Interviewer: What chemical problem does this site pose?

Designer: The target, a bacterial DUF6922 domain-containing protein, presents a largely helical surface of aromatic and aliphatic side chains, bordered by loops and charged groups. A nanobody has to cover the oily part while satisfying the polar groups it buries. Every structure and outcome here is a prediction, with no measurement behind it.

Interviewer: The target sequence is: MQPIKFNKKLFWDYEISEDDLKKEDFLIFYISKVLNNGTLKDVLEIPIELIEKYIDRLNLSSRVRKFWEWYLRMR

The starting nanobody, numbered sequentially like the target, is: QVQLQESGGGLVQAGGSLRLSCAASGNISSILFMGWYRQAPGKEREFVAGILDGSTDYADSVKGRFTISRDNAKNTVYLQMNSLKPEDTAVYYCAAVIFLPYPMYWGQGTQVTVSS

Predicted complex (target, then binder):
């Protein structure tokens, strides 16, 4: 099992901890932030299976959602 | 900006093989996805194969016959096409998606013609 490597720089305007990433709602929030505004390195640390699991619950911008829904449907 | 240059197309007998190459240049460190699409005359462009961080995906019509791979040292993606059929005849386009803001870039296309 490989945990997601947390990038605290994406959350400069929030108070969050490593323990918050164990909560499903925070994980969904984190994945949303990474896919919308993170770096390529951050995106590649997220298992695609988690993106697929949560895709309908992620808060994504229109273009970001369009790409990931397309990619997940294609695979 | 990313520039994509395809090569390797041509005329081949049914049952034969071709290897397409797509060399990427420009802002290549931000490429999230690379893949191949094809368009036959009078048809819509369709997905063939793609690669995202080592994960490969294929259209059902080409599974088992085509293999996509990437040489990170050369920033080049390949499509090995085996057991070619006349219905594989199309212009093949390389595509890349850049992470943020997720634009898709296209190559110029390379013609593949499979004769019976």

How do they meet?

Designer: In the model, the binder's L32, F33, L52, V97 and Y102 surround the target's F67. CDR2 lies along the target's Y71, while F99 and L100 of CDR3 reach the target loop around G38. Each step mutates the incumbent, the best design so far, and is compared with it.

Interviewer: Would P101W, in CDR3, strengthen the binder's grip?

Designer: No, the predicted grip is far weaker. The binder's P101 only grazes the target's R63, and the tryptophan variant has no reliable placement. Proline may hold the loop in shape, or the large indole may not fit.

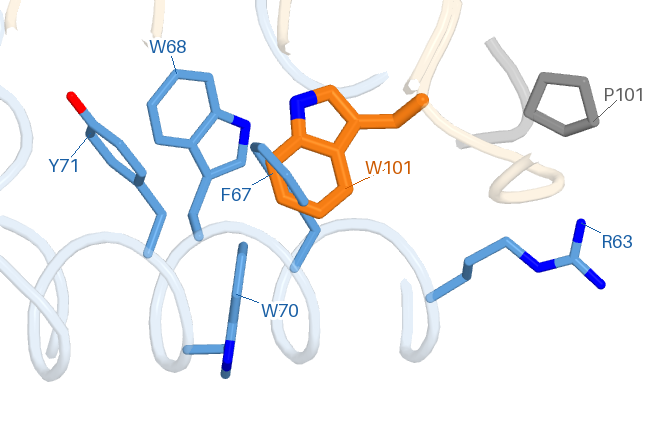
P101W, overlaid on the earlier pose, near target R63, F67 and W70, with old side chains gray, new ones orange and target residues blue. These views use one predicted model apiece and draw its polar contacts as dashes; only those that persist from model to model count as bonds in the text.

Interviewer: Does L100F, next door, make the binder stick better?

Designer: No, predicted binding is worse. The binder's leucine rests against the target's N36 and N37, and with phenylalanine the model finds no convincing complex. A rigid ring may suit this polar edge poorly.

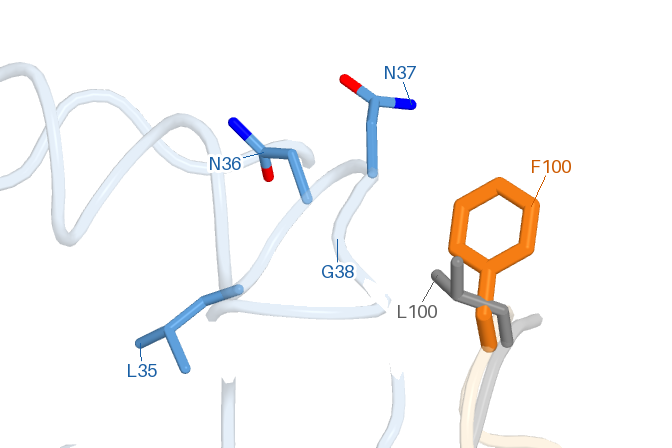
L100F with target L35, N36, N37 and G38.

Interviewer: Comment on whether L52I in CDR2 with F99Y in CDR3 favours binding.

Designer: The pair disfavours it in the prediction. The binder's L52 touches the target's F67, W68 and Y71, and its F99 lies over target G38 through L40 and V43. One mutation moves a branch point and the other adds a hydroxyl, but the resulting pose is too uncertain to assign blame.

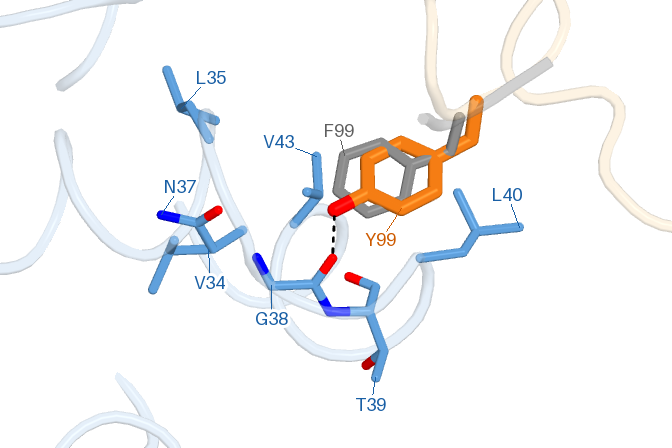
F99Y with target G38, T39, L40 and V43.

Interviewer: Would L52I with P101G tighten the grip?

Designer: No, it is expected to weaken, again without a dependable pose. Glycine could loosen CDR3 where proline meets the target's R63, but its effect cannot be separated from the isoleucine's.

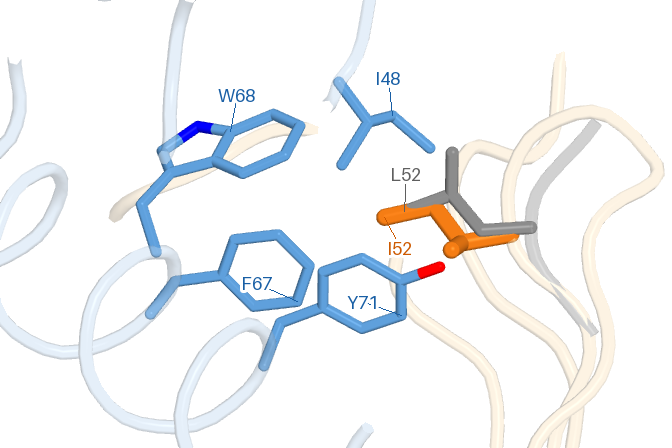
L52I, overlaid on the earlier pose, with target I48, F67, W68 and Y71.

Interviewer: Do S29D and F33Y in CDR1, with D57R in CDR2, help it stick?

Designer: Yes, predicted binding improves greatly, and this becomes the incumbent. The binder's D29, like the serine, only brushes the target's L40. Its Y33 stays against target F67, W70 and Y71 but leaves M74. Where the binder's D57 hydrogen bonds to the target's Y71, the longer arginine bonds to the backbone of Y71 and M74. Arginine plausibly suits the exposed carbonyls at a helix end. The binder's S55 also gains hydrogen bonds to Y71, and its L32 reaches target W68. The three mutations share the credit.

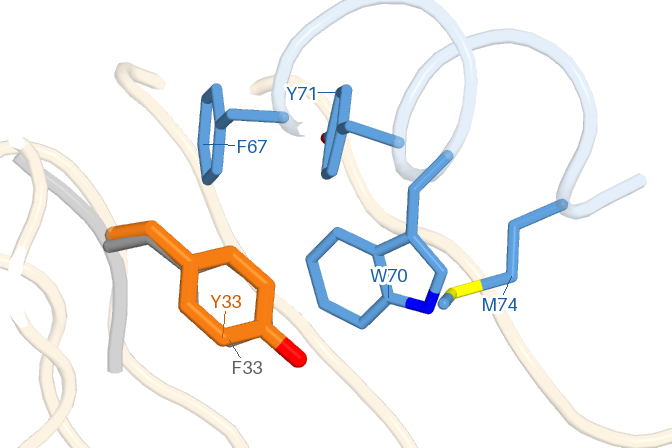
F33Y with target F67, W70, Y71 and M74.

Interviewer: Do L52I and S55D, both in CDR2, favour or disfavour binding?

Designer: They favour it in the prediction and are carried forward. The binder's I52 keeps leucine's aromatic neighbours and adds a backbone hydrogen bond to the target's Y71. Its D55 retains serine's bonds to Y71 and now touches target I48. The binder's R57 gains a bond to the target's L72 backbone, while its D53 leaves target L44. The loop seems better seated, though neither mutation is isolated.

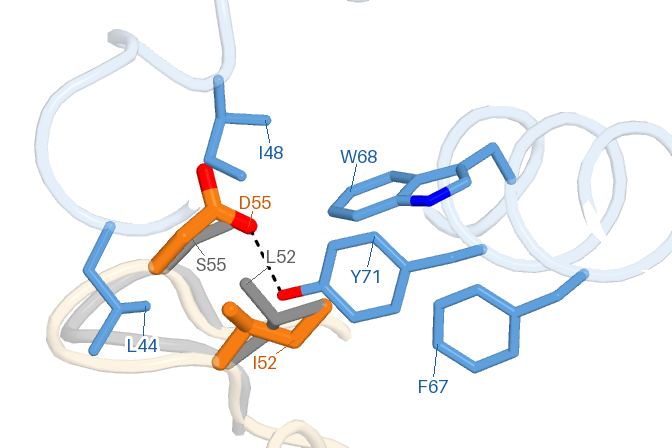
L52I and S55D with target I48, F67, W68 and Y71.

Interviewer: Would S30Y and L32H in CDR1, plus L100D in CDR3, strengthen the grip?

Designer: No, the modelled grip is far weaker, with no trustworthy pose. In the incumbent, S30 skims the target's L40, L32 nestles against target L40, F67 and W68, and L100 meets target N36 and N37. Making both leucines polar probably sacrifices packing, though the bulkier tyrosine could also contribute.

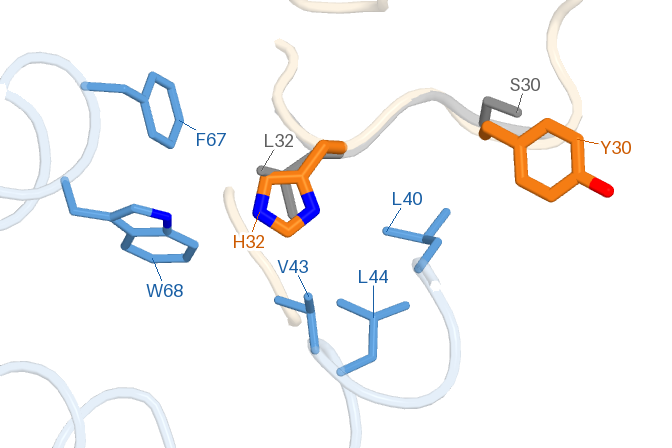
L32H and S30Y, overlaid on the earlier pose, with target L40, F67 and W68.

Interviewer: Do D55E and Y58Q, in CDR2, make it stick better?

Designer: No, predicted binding stays roughly where it is, so the incumbent remains. The binder's E55 reproduces aspartate's contacts with target I48 and Y71, suggesting that either acid fits. Binder position 58 hardly reaches the target's R75 with either side chain. Nearby, the binder's I52 loses its backbone bond, while its R57 and M104 gain contact with target L72 and W70, respectively.

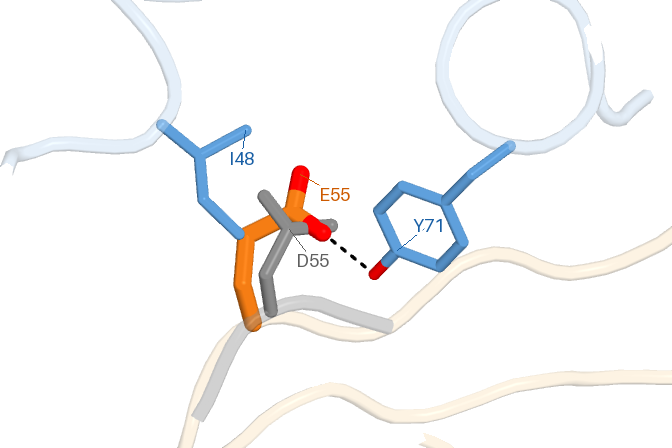
D55E with target I48 and Y71.

Interviewer: Comment on G50A, D55Y and R57Y together, all in CDR2.

Designer: They strongly disfavour predicted binding. The binder's G50 sits at the fringe of the target's Y71, while its D55 and R57 hydrogen bond to that end of the helix. Two rings and an added methyl may crowd this network, but no credible pose shows how.

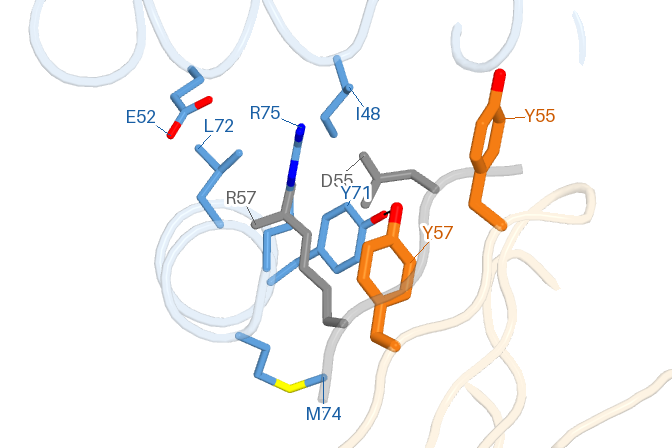
R57Y and D55Y with target I48, Y71, L72 and M74.

Interviewer: Would I52E alone strengthen the grip?

Designer: No, it is predicted to weaken sharply, and the model cannot place the binder with confidence. The binder's isoleucine sits among the target's F67, W68 and Y71. A carboxylate there would presumably shed water without finding a compensating charge.

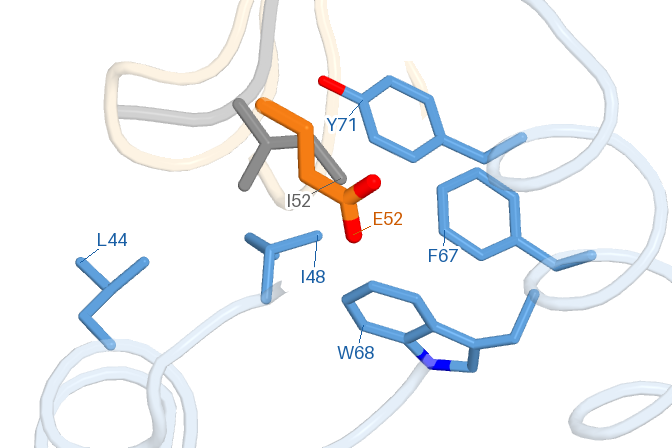
I52E, overlaid on the earlier pose, with target F67, W68 and Y71.

Interviewer: Does D55P make the binder stick better?

Designer: No, computed binding is far worse. The binder's proline keeps the contact with target I48 and the backbone bond to target Y71, but loses aspartate's side-chain bond and packing there. The binder's R57 also lets go of the target's L72 backbone, although its D53 regains target L44. Serine, aspartate and glutamate all offer a hydrogen-bonding side chain here, which proline lacks, and its ring may also distort the turn.

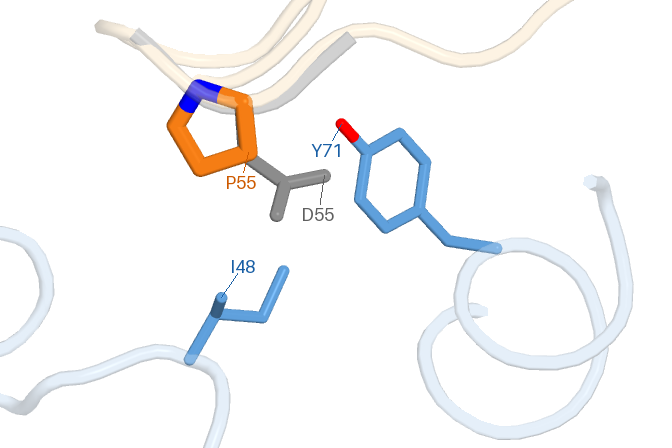
D55P with target I48 and Y71.

Interviewer: Does F99Y on its own favour or disfavour binding?

Designer: It favours predicted binding and joins the incumbent. The binder's ring still covers target T39, L40 and V43, leaves L35, and now hydrogen bonds to the G38 backbone. A hydroxyl seems well suited to where an oily patch meets exposed backbone. Elsewhere, the binder's R57 gains a salt bridge to the target's E52 and loses its bond to the Y71 backbone, and several peripheral contacts shift. L52I with F99Y fares worse in the starting design, so the surrounding sequence appears to matter.

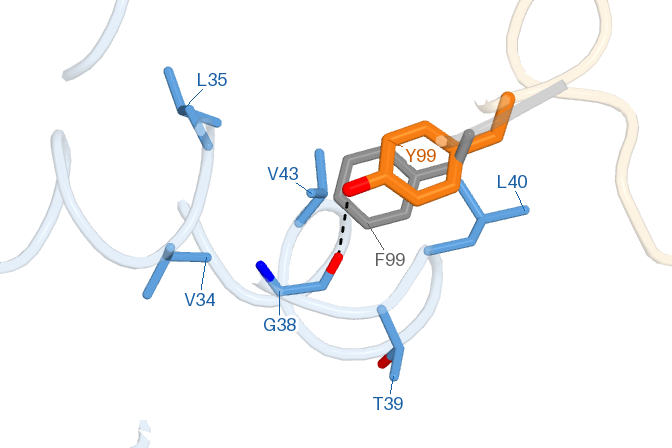
F99Y with target G38, T39, L40 and V43.

Interviewer: Would I52R strengthen the grip?

Designer: No, the predicted grip is far weaker. Arginine at binder position 52 still touches target W68 and Y71, but loses I48, F67 and the backbone bond to Y71. The binder's R57 also loses its salt bridge. With both charges faring badly, this pocket appears to prefer a compact hydrocarbon.

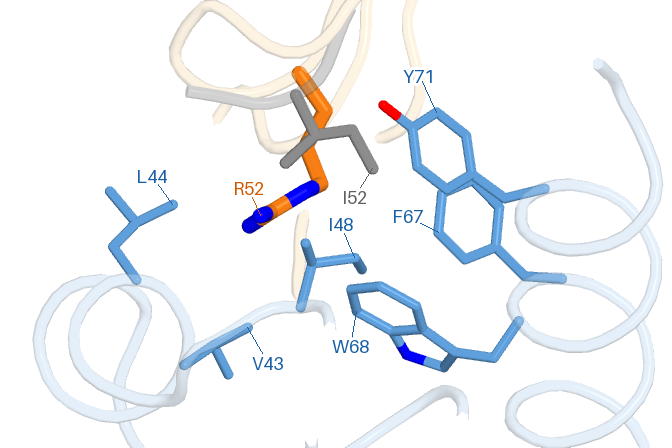
I52R with target I48, F67, W68 and Y71.

Interviewer: Do I51S and I52D in CDR2, with Y99F, improve adhesion?

Designer: No, predicted binding is far worse, and the pose is unresolved. The binder's I51 has little contact with the target, but its I52 fills the aromatic pocket and its Y99 bonds to target G38. Charging the pocket and removing the hydroxyl both fit earlier trends, though their shares are unknown.

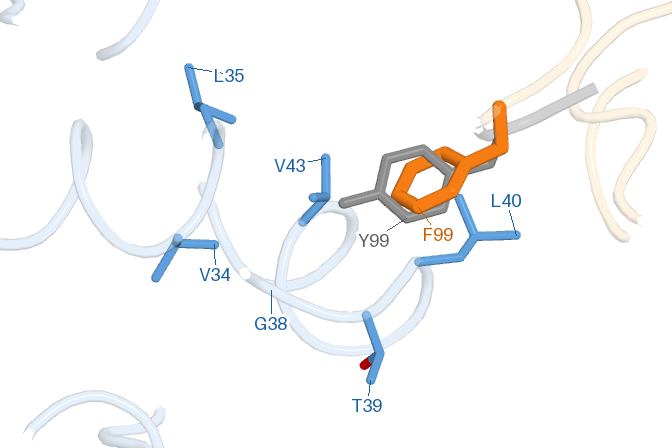
Y99F with target G38, T39, L40 and V43.

Interviewer: Comment on I51Y, Y58D and Y99L as a group.

Designer: They disfavour binding in the prediction. Binder positions 51 and 58 remain marginal, near target Y71 and R75 respectively. The binder's L99 still covers target T39, L40 and V43 but cannot make tyrosine's bond to G38, and its I52 loses the backbone bond to Y71. Those losses may explain the decline, though no mutation is isolated.

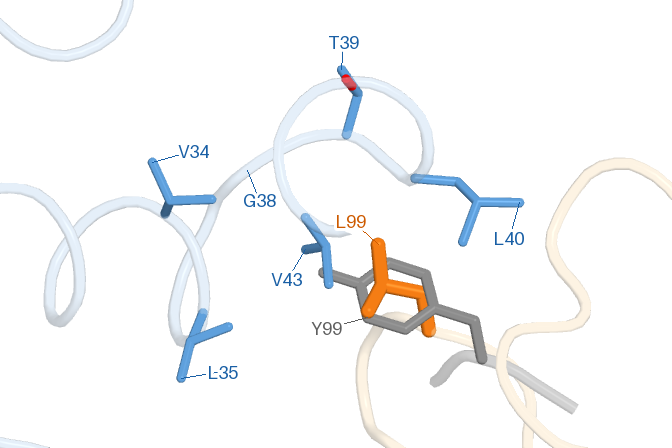
Y99L with target G38, T39, L40 and V43.

Interviewer: Would R57Y with M104I, in CDR3, strengthen the grip?

Designer: No, the expected grip is far weaker, with no dependable pose. Tyrosine cannot reproduce the salt bridge from the binder's R57 to the target's E52, and branched isoleucine may fit against target W70 less easily than methionine. Either could be responsible.

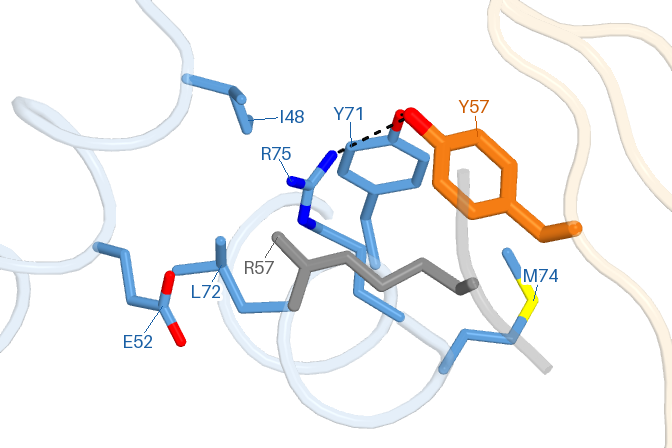
R57Y with target E52, Y71, L72 and M74.

Interviewer: Which design comes out best?

Designer: The one carrying S29D, F33Y, L52I, S55D, D57R and F99Y. Its interface is confidently modelled, and its predicted binding is far better than the starting design's.

Its sequence is: QVQLQESGGGLVQAGGSLRLSCAASGNIDSILYMGWYRQAPGKEREFVAGIIDGDTRYADSVKGRFTISRDNAKNTVYLQMNSLKPEDTAVYYCAAVIYLPYPMYWGQGTQVTVSS

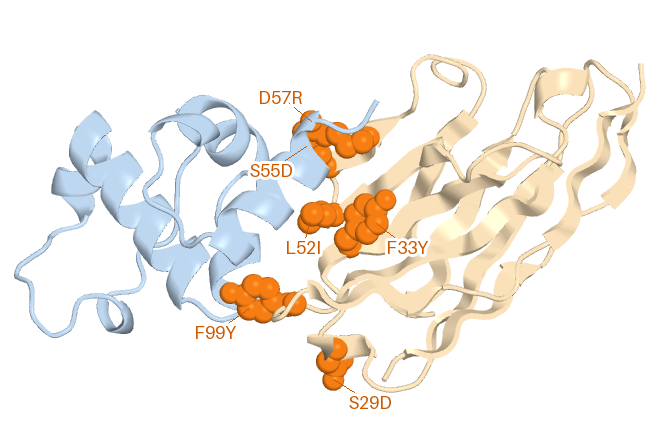
The whole final complex, with the target pale blue, the binder pale orange and side chains that differ from the start as orange spheres.

Interviewer: What does this target want from a binder?

Designer: The predictions favour hydrophobic cover for the target's F67, W68, W70 and Y71, supplied by the binder's L32, Y33, I52, V97, Y102 and M104. Around that core they favour polar anchors on the binder: aspartate or glutamate at 55 for target Y71, arginine at 57 for target E52 and the helix-end backbone, and tyrosine at 99 for the G38 backbone. They disfavour charge at binder position 52, proline at 55, phenylalanine at 100 and tryptophan at 101. Tyrosine at 55 or 57 and histidine at 32 also look unpromising, though that evidence comes only from combined mutations.